# Designing a minibinder for a helical surface of a TetR family protein

Let's begin with the surface the binder covers. It belongs to a TetR family regulatory protein from Stappiaceae, and it is mostly helical. Small side chains, threonine, valine and alanine among them, make up one patch, and acidic residues lie in the stretches around it.

Here is the target: MNAPIADTEAKILDLAETLIRQNGYNGFSFRDIASGVGVKSSSVHYYFPTKADLGARVAKRYTDQFMETLGDPGSPEITAEGPVGRLSTVFAAALGQDGQMCLCGVLAAESAGLPAAVVEEARTFFNRTAFWLKTGLKNSALGRDFSDTDLEKQSFAILAQLEGAMLIARVQGQPGWFDDLTSKLSADITK

And here is the starting design, a 90-residue minibinder that meets it mainly through its first and third helices: MEDYIEKGLKLLKKLGIFKKRPEVFKRMKKLLKEKGLKDPSDIFYFFRLARKLYYRAEENGESDEELIKKIEKAFEEVLKEEKKRAKKKR

Every structure and outcome here comes from computation, and no affinity has been measured. At each step, a script makes one or two substitutions in the running best, and we compare the two designs.

## The first helix and its neighbours

We start with phenylalanine in place of the binder's Leu11, which rests against the target's Arg86. The substitution is predicted to be beneficial, and it enters the running best. The ring keeps Arg86 and also reaches the target's Thr69, Thr89 and Val90, so it probably fills space that leucine leaves open.

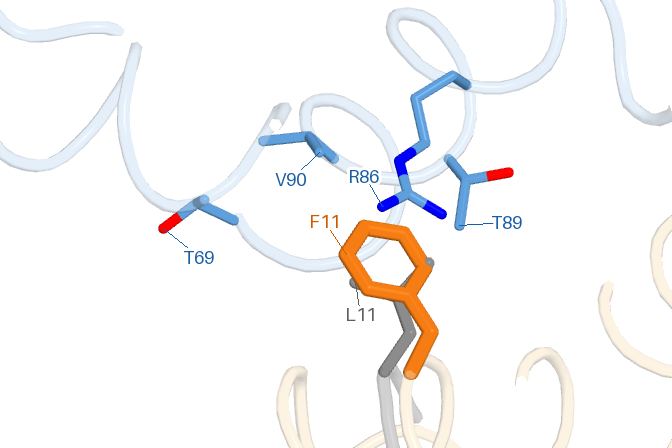
Phenylalanine (orange) in place of the binder's Leu11 (gray), with target Thr69, Arg86, Thr89 and Val90 (blue). Each close-up shows one of several predicted models, with close polar atoms joined by dashes; the discussion ignores those that don't recur across predictions.

Now try tyrosine in place of that Phe11, with histidine in place of Leu12, which grazes target Thr89. The pair is predicted to be neutral and is set aside. Tyrosine trades the Val90 contact for a hydrogen bond to the target's Thr69 backbone, perhaps an even exchange, while histidine stays peripheral.

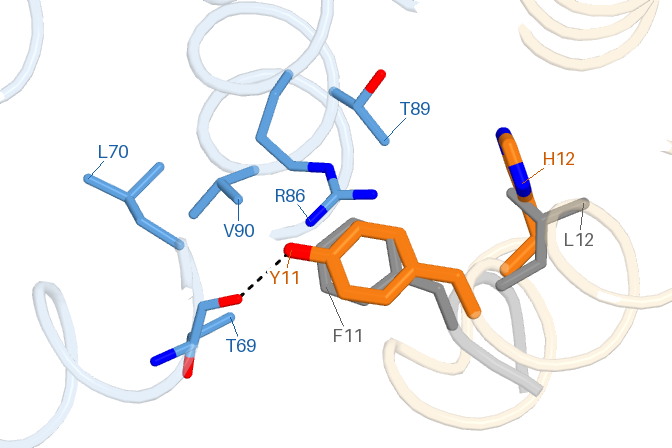
Tyrosine and histidine in place of Phe11 and Leu12, near target Thr69, Arg86 and Thr89.

Next come aspartate in place of Leu15 and glutamine in place of Phe44. The leucine covers target Thr89, Val90 and Ala93; the phenylalanine, on the third helix, covers target Ala80 and Glu81. The predicted effect is strongly negative. No reliable binding arrangement emerges, plausibly because two hydrophobic contacts turn polar at once.

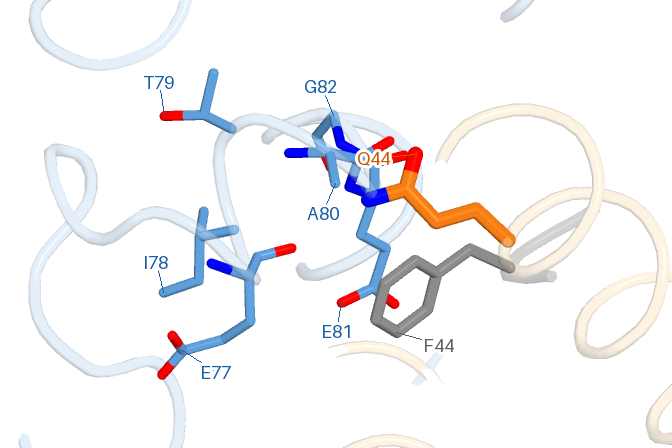
Glutamine in place of Phe44, overlaid on the earlier pose beside target Ala80 and Glu81.

In the loop after the binder's first helix, we put glutamine in place of Gly16, which skims target Gln97, and valine in place of Ile17, which lies against target Ala93. Predicted binding is essentially unchanged, and the running best stands. Both new residues only brush those partners, suggesting that these side chains contribute little.

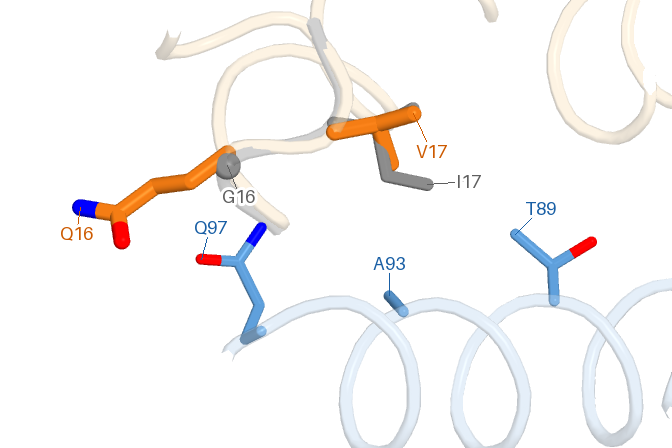
Glutamine and valine in place of Gly16 and Ile17, near target Ala93 and Gln97.

Take glutamine in place of Gly16 again, now with arginine in place of Phe44, the ring over target Ala80 and Glu81. This step is predicted to be highly deleterious, and the binder's placement becomes uncertain. Since the glutamine was tolerated a moment ago, losing the ring is the likelier cause, even with acidic partners nearby for arginine.

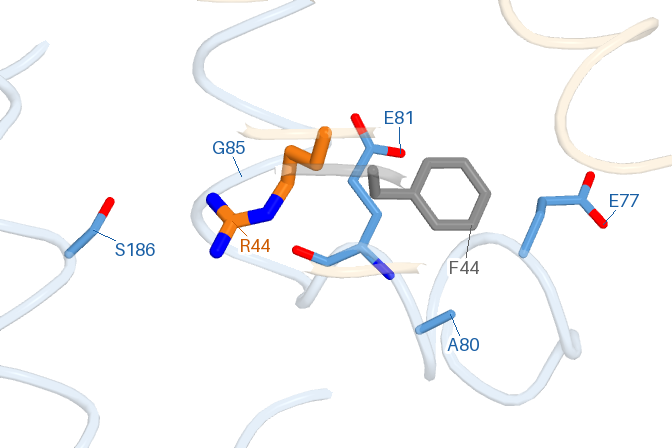
Arginine in place of Phe44, near target Glu77, Ala80 and Glu81.

What about phenylalanine in place of Leu15, with valine in place of Ile17? Both originals touch target Ala93, and the leucine's backbone hydrogen-bonds to target Gln97. The pair is predicted to weaken binding greatly. The ring meets target Thr69 and Ala93 but loses Thr89, Val90 and that bond; valine makes no lasting contact. Given valine's earlier tolerance, a poorly fitting ring seems responsible.

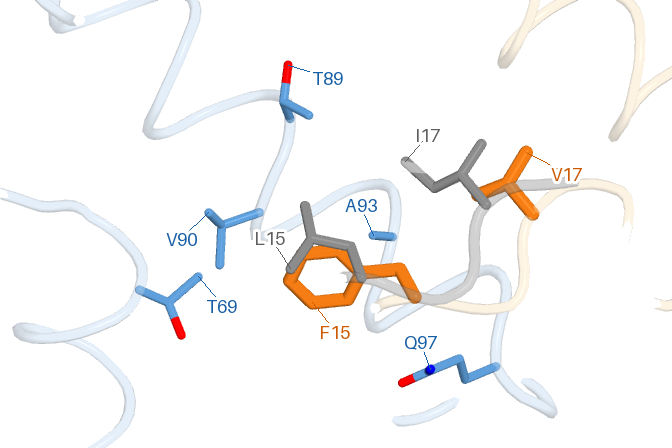
Phenylalanine and valine in place of Leu15 and Ile17, near target Thr69, Thr89 and Ala93.

## The third helix and the contacts around it

Here we have tyrosine in place of Leu12, at the fringe of target Thr89, and tyrosine in place of Arg56, which forms a salt bridge with target Asp180. The predicted effect is positive, and both are carried forward. Tyr12 settles against Thr89, and the binder's Arg51 gains a hydrogen bond there, while Tyr56 has no stable partner in this model. Closer packing may explain the gain, though this step cannot divide the credit.

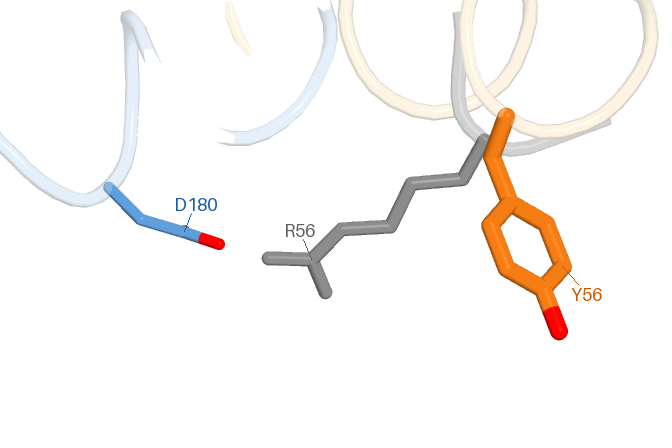
Tyrosine in place of Arg56, with target Asp180.

Then comes arginine in place of Lys35, which has no regular target contact, with valine in place of Glu59, which touches target Gln174 and Pro175 and hydrogen-bonds to the Gly176 backbone. Together they are predicted to strengthen binding, giving a new running best. Arg35 stays out of contact, and Val59 rests on Pro175. The binder's Tyr55 now reaches Pro175 and Gly176, and its Lys20 pairs with target Asp98. A nonpolar neighbour plausibly suits the proline ring.

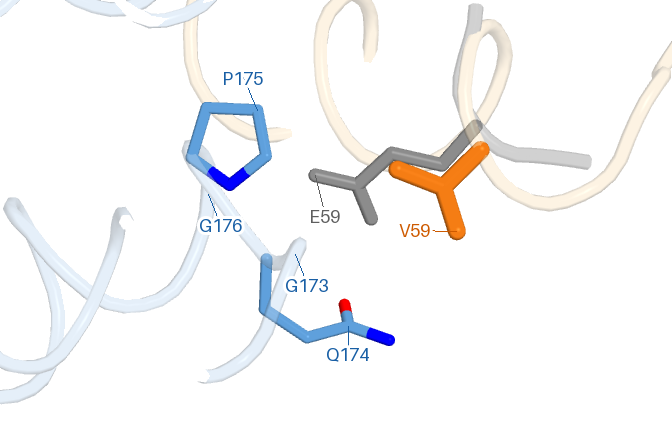
Valine in place of Glu59, beside target Gln174, Pro175 and Gly176.

Consider histidine in place of Lys7, the salt-bridge partner of target Glu77, and tryptophan in place of Ser41, which just reaches target Ala80. The prediction is sharply negative, with no dependable model of the complex. A lost charge pair, crowding by tryptophan, or both could be responsible.

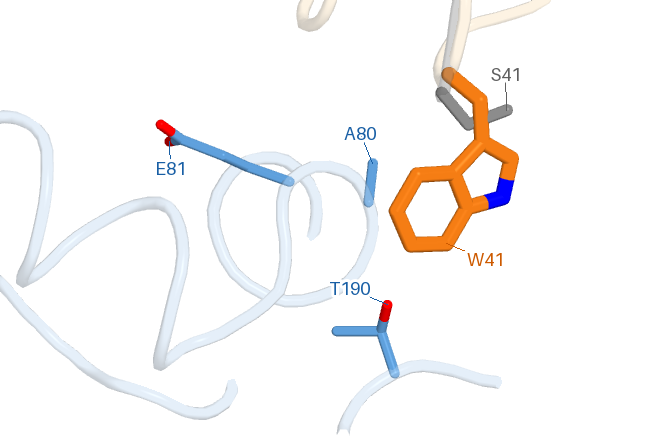
Tryptophan in place of Ser41, near target Ala80 and Glu81.

## Around the target's Thr89 and Asp179

We turn to methionine in place of Phe11 and isoleucine in place of Lys52. The ring sits among target Thr69, Arg86, Thr89 and Val90; the lysine touches target Gly176 and Asp179 and pairs with Asp180. Binding is predicted to be much weaker. Methionine only skims Thr69 and Arg86, and isoleucine keeps just Asp179, so lost packing and lost charge may both count.

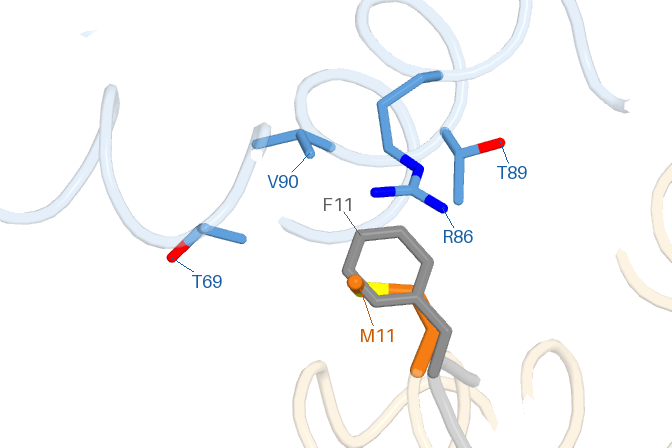
Methionine in place of Phe11, among target Thr69, Arg86, Thr89 and Val90.

Phenylalanine in place of Tyr12, which leans on target Thr89, changes only a hydroxyl group. It is predicted to be deleterious, so tyrosine stays. The new ring hardly reaches Thr89, the binder's Lys20 loses its salt bridge, and its Tyr55 loses a hydrogen bond to the target's Ala92 backbone. The hydroxyl may help seat the binder, although the contacts show no hydrogen bond of its own to the target.

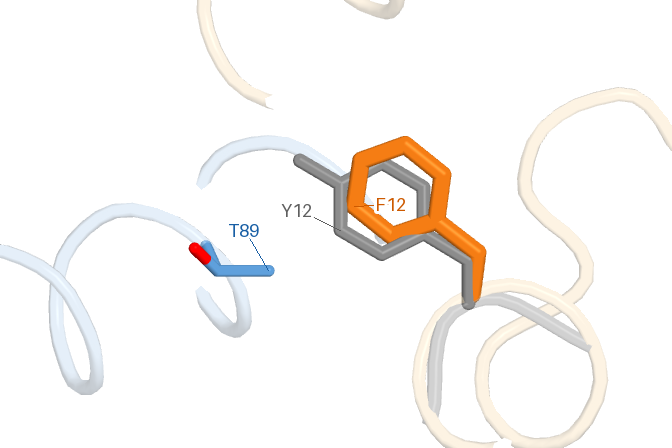
Phenylalanine in place of Tyr12, beside target Thr89.

The next step puts leucine in place of Lys20, the partner of target Asp98, and phenylalanine in place of Arg48, which lies along target Asp179 and hydrogen-bonds to Ser186. A large negative effect is predicted, and the binder cannot be placed with confidence. Hydrophobic side chains probably serve these acidic neighbourhoods poorly.

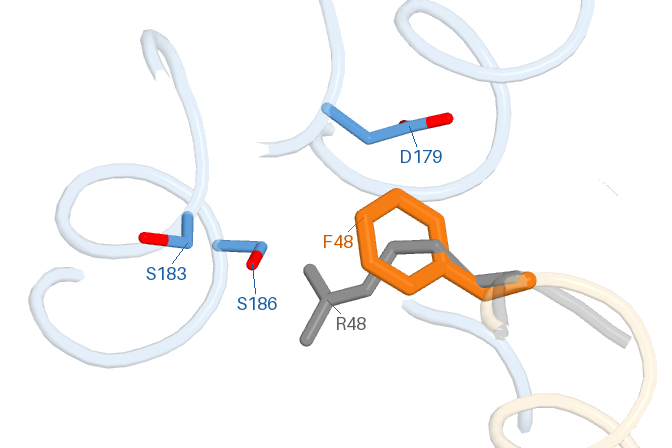
Phenylalanine in place of Arg48, overlaid on the earlier pose near target Asp179 and Ser186.

Now take leucine in place of Phe11, the ring beside target Thr89, and arginine in place of Tyr56. In the running best, this tyrosine has come to touch target Gly176 and Trp177 and to hydrogen-bond with Asp180. The step is predicted to weaken binding. Leucine holds only target Arg86, and arginine fails to recover its salt bridge, so the cost probably reflects thinner contact.

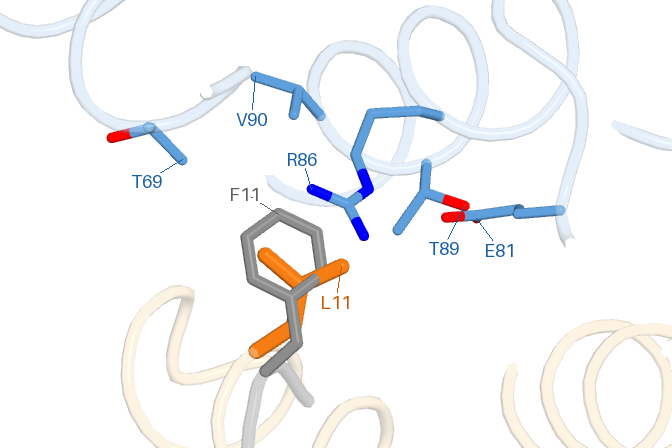
Leucine in place of Phe11, with target Thr69, Arg86, Thr89 and Val90.

## The edges and the centre

Let's pair phenylalanine in place of Leu15, now lying on target Thr89 and Ala93, with tyrosine in place of Lys20, which bridges to target Asp98. The combination is predicted to be strongly deleterious. The phenylalanine again trades target Thr89 for Thr69, and the tyrosine merely grazes target Gln97. Poor fit and the missing salt bridge may both contribute.

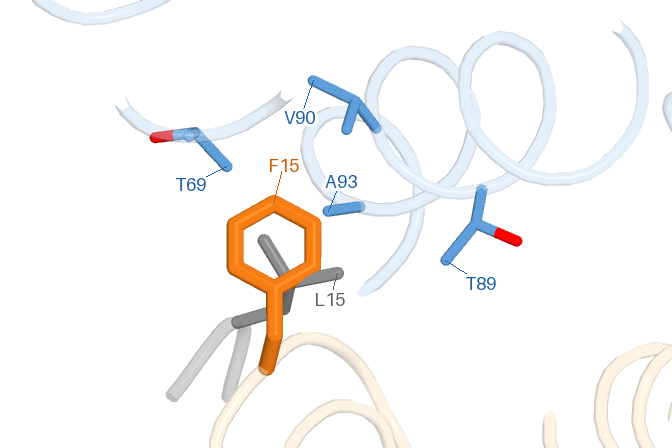
Phenylalanine in place of Leu15, near target Thr69, Thr89, Val90 and Ala93.

Near the binder's amino terminus, we put leucine in place of Tyr4, which covers target Pro76, Glu77 and Ala80. The predicted effect is neutral, and we keep tyrosine. Leucine gives up Pro76 but holds Glu77 and Ala80, so an aromatic ring appears dispensable here.

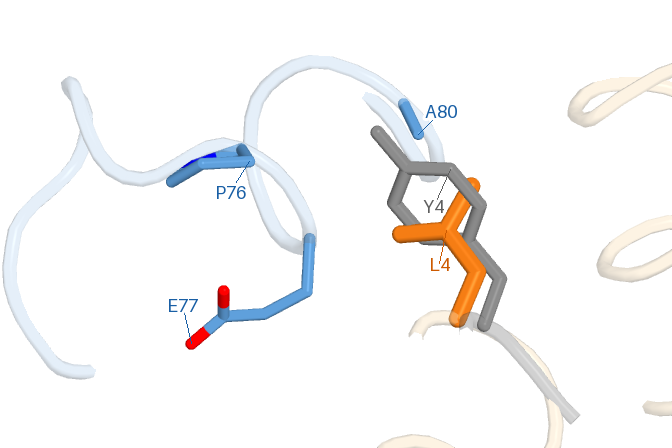
Leucine in place of Tyr4, beside target Pro76, Glu77 and Ala80.

What happens with leucine in place of Phe11, which spans target Thr69, Arg86, Thr89 and Val90, and glutamate in place of Val59, which rests on target Pro175? Predicted binding weakens greatly. Leucine again retains only Arg86, while glutamate recovers its hydrogen bond to the target's Gly176 backbone. That bond apparently cannot offset the lost nonpolar packing.

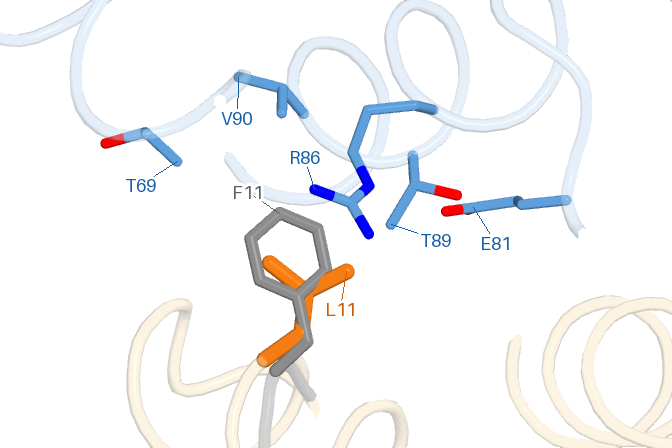
Leucine in place of Phe11, among target Thr69, Arg86, Thr89 and Val90.

Here is arginine in place of Leu15, over target Thr89 and Ala93, with glutamate in place of Arg51, which hydrogen-bonds to Thr89 and pairs with target Asp179. The predicted effect is severely negative, and no convincing complex forms in the model. Charge on a largely nonpolar patch and repulsion between two acids are both plausible causes.

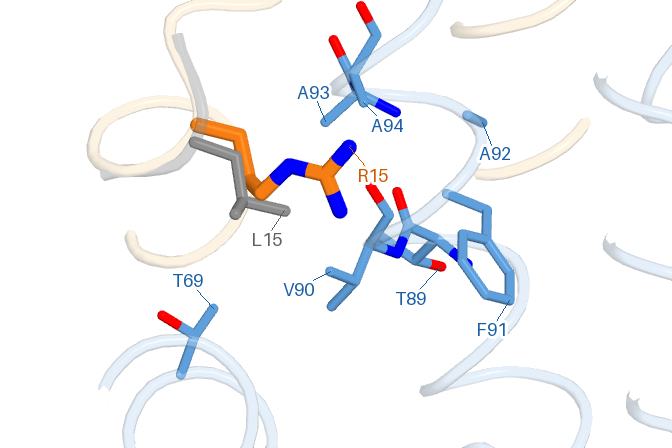
Arginine in place of Leu15, overlaid on the earlier pose near target Thr89, Val90 and Ala93.

We also try lysine in place of Phe11, the ring against target Arg86 and Val90, and glutamine in place of Arg48, which meets target Asp179 and Ser186. This pair is predicted to be highly deleterious, leaving the binder's position unresolved. Lysine may be repelled by Arg86, and glutamine lacks the charge that probably suits Asp179.

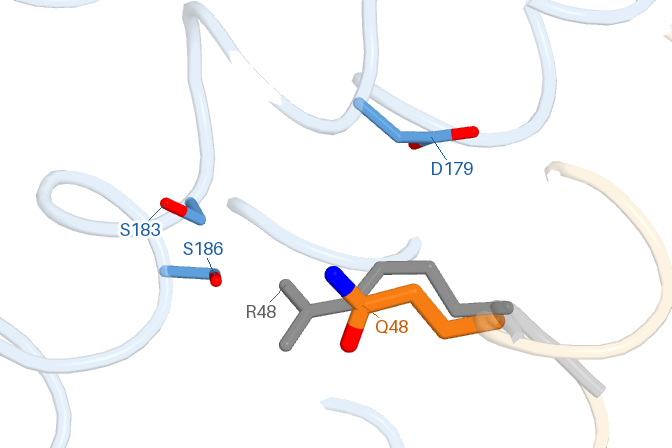
Glutamine in place of Arg48, overlaid on the earlier pose near target Asp179, Ser183 and Ser186.

## The whole interface

The overall best design carries Phe11, Tyr12, Arg35, Tyr56 and Val59. It is predicted to bind far better than the starting design, and its interface is modelled with confidence.

Here is its sequence: MEDYIEKGLKFYKKLGIFKKRPEVFKRMKKLLKERGLKDPSDIFYFFRLARKLYYYAEVNGESDEELIKKIEKAFEEVLKEEKKRAKKKR

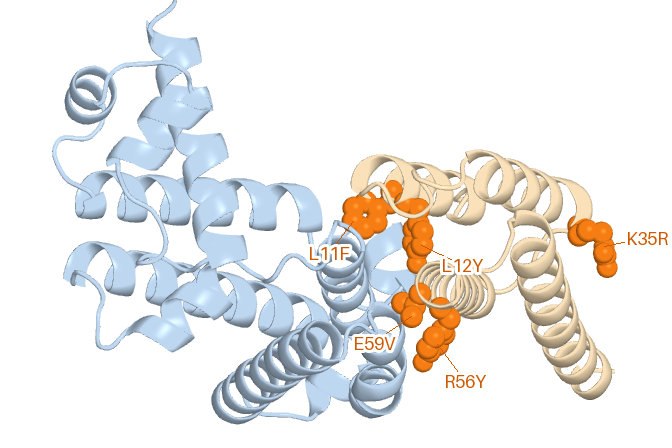
The final complex, with the target pale blue, the binder pale orange and the side chains that differ from the start as orange spheres.

So what does this target want? On the binder's first helix, the predictions favor an aromatic ring at position 11, tyrosine at 12 and leucine at 15, together covering the patch around target Thr89. On the third helix, they favor phenylalanine at 44 over target Ala80, with tyrosines at 55 and 56 and valine at 59 around target Pro175 and Gly176.

They also favor keeping positive charges opposite the target's acids: the binder's Lys7 by Glu77, Lys20 by Asp98, Arg48 and Arg51 by Asp179, and Lys52 by Asp180. Binder positions 4, 16 and 17 look more forgiving. Most of this evidence comes from paired substitutions, but the predictions argue against removing those charges, giving up the ring at 11, putting a ring or a charge at 15, or making position 44 polar.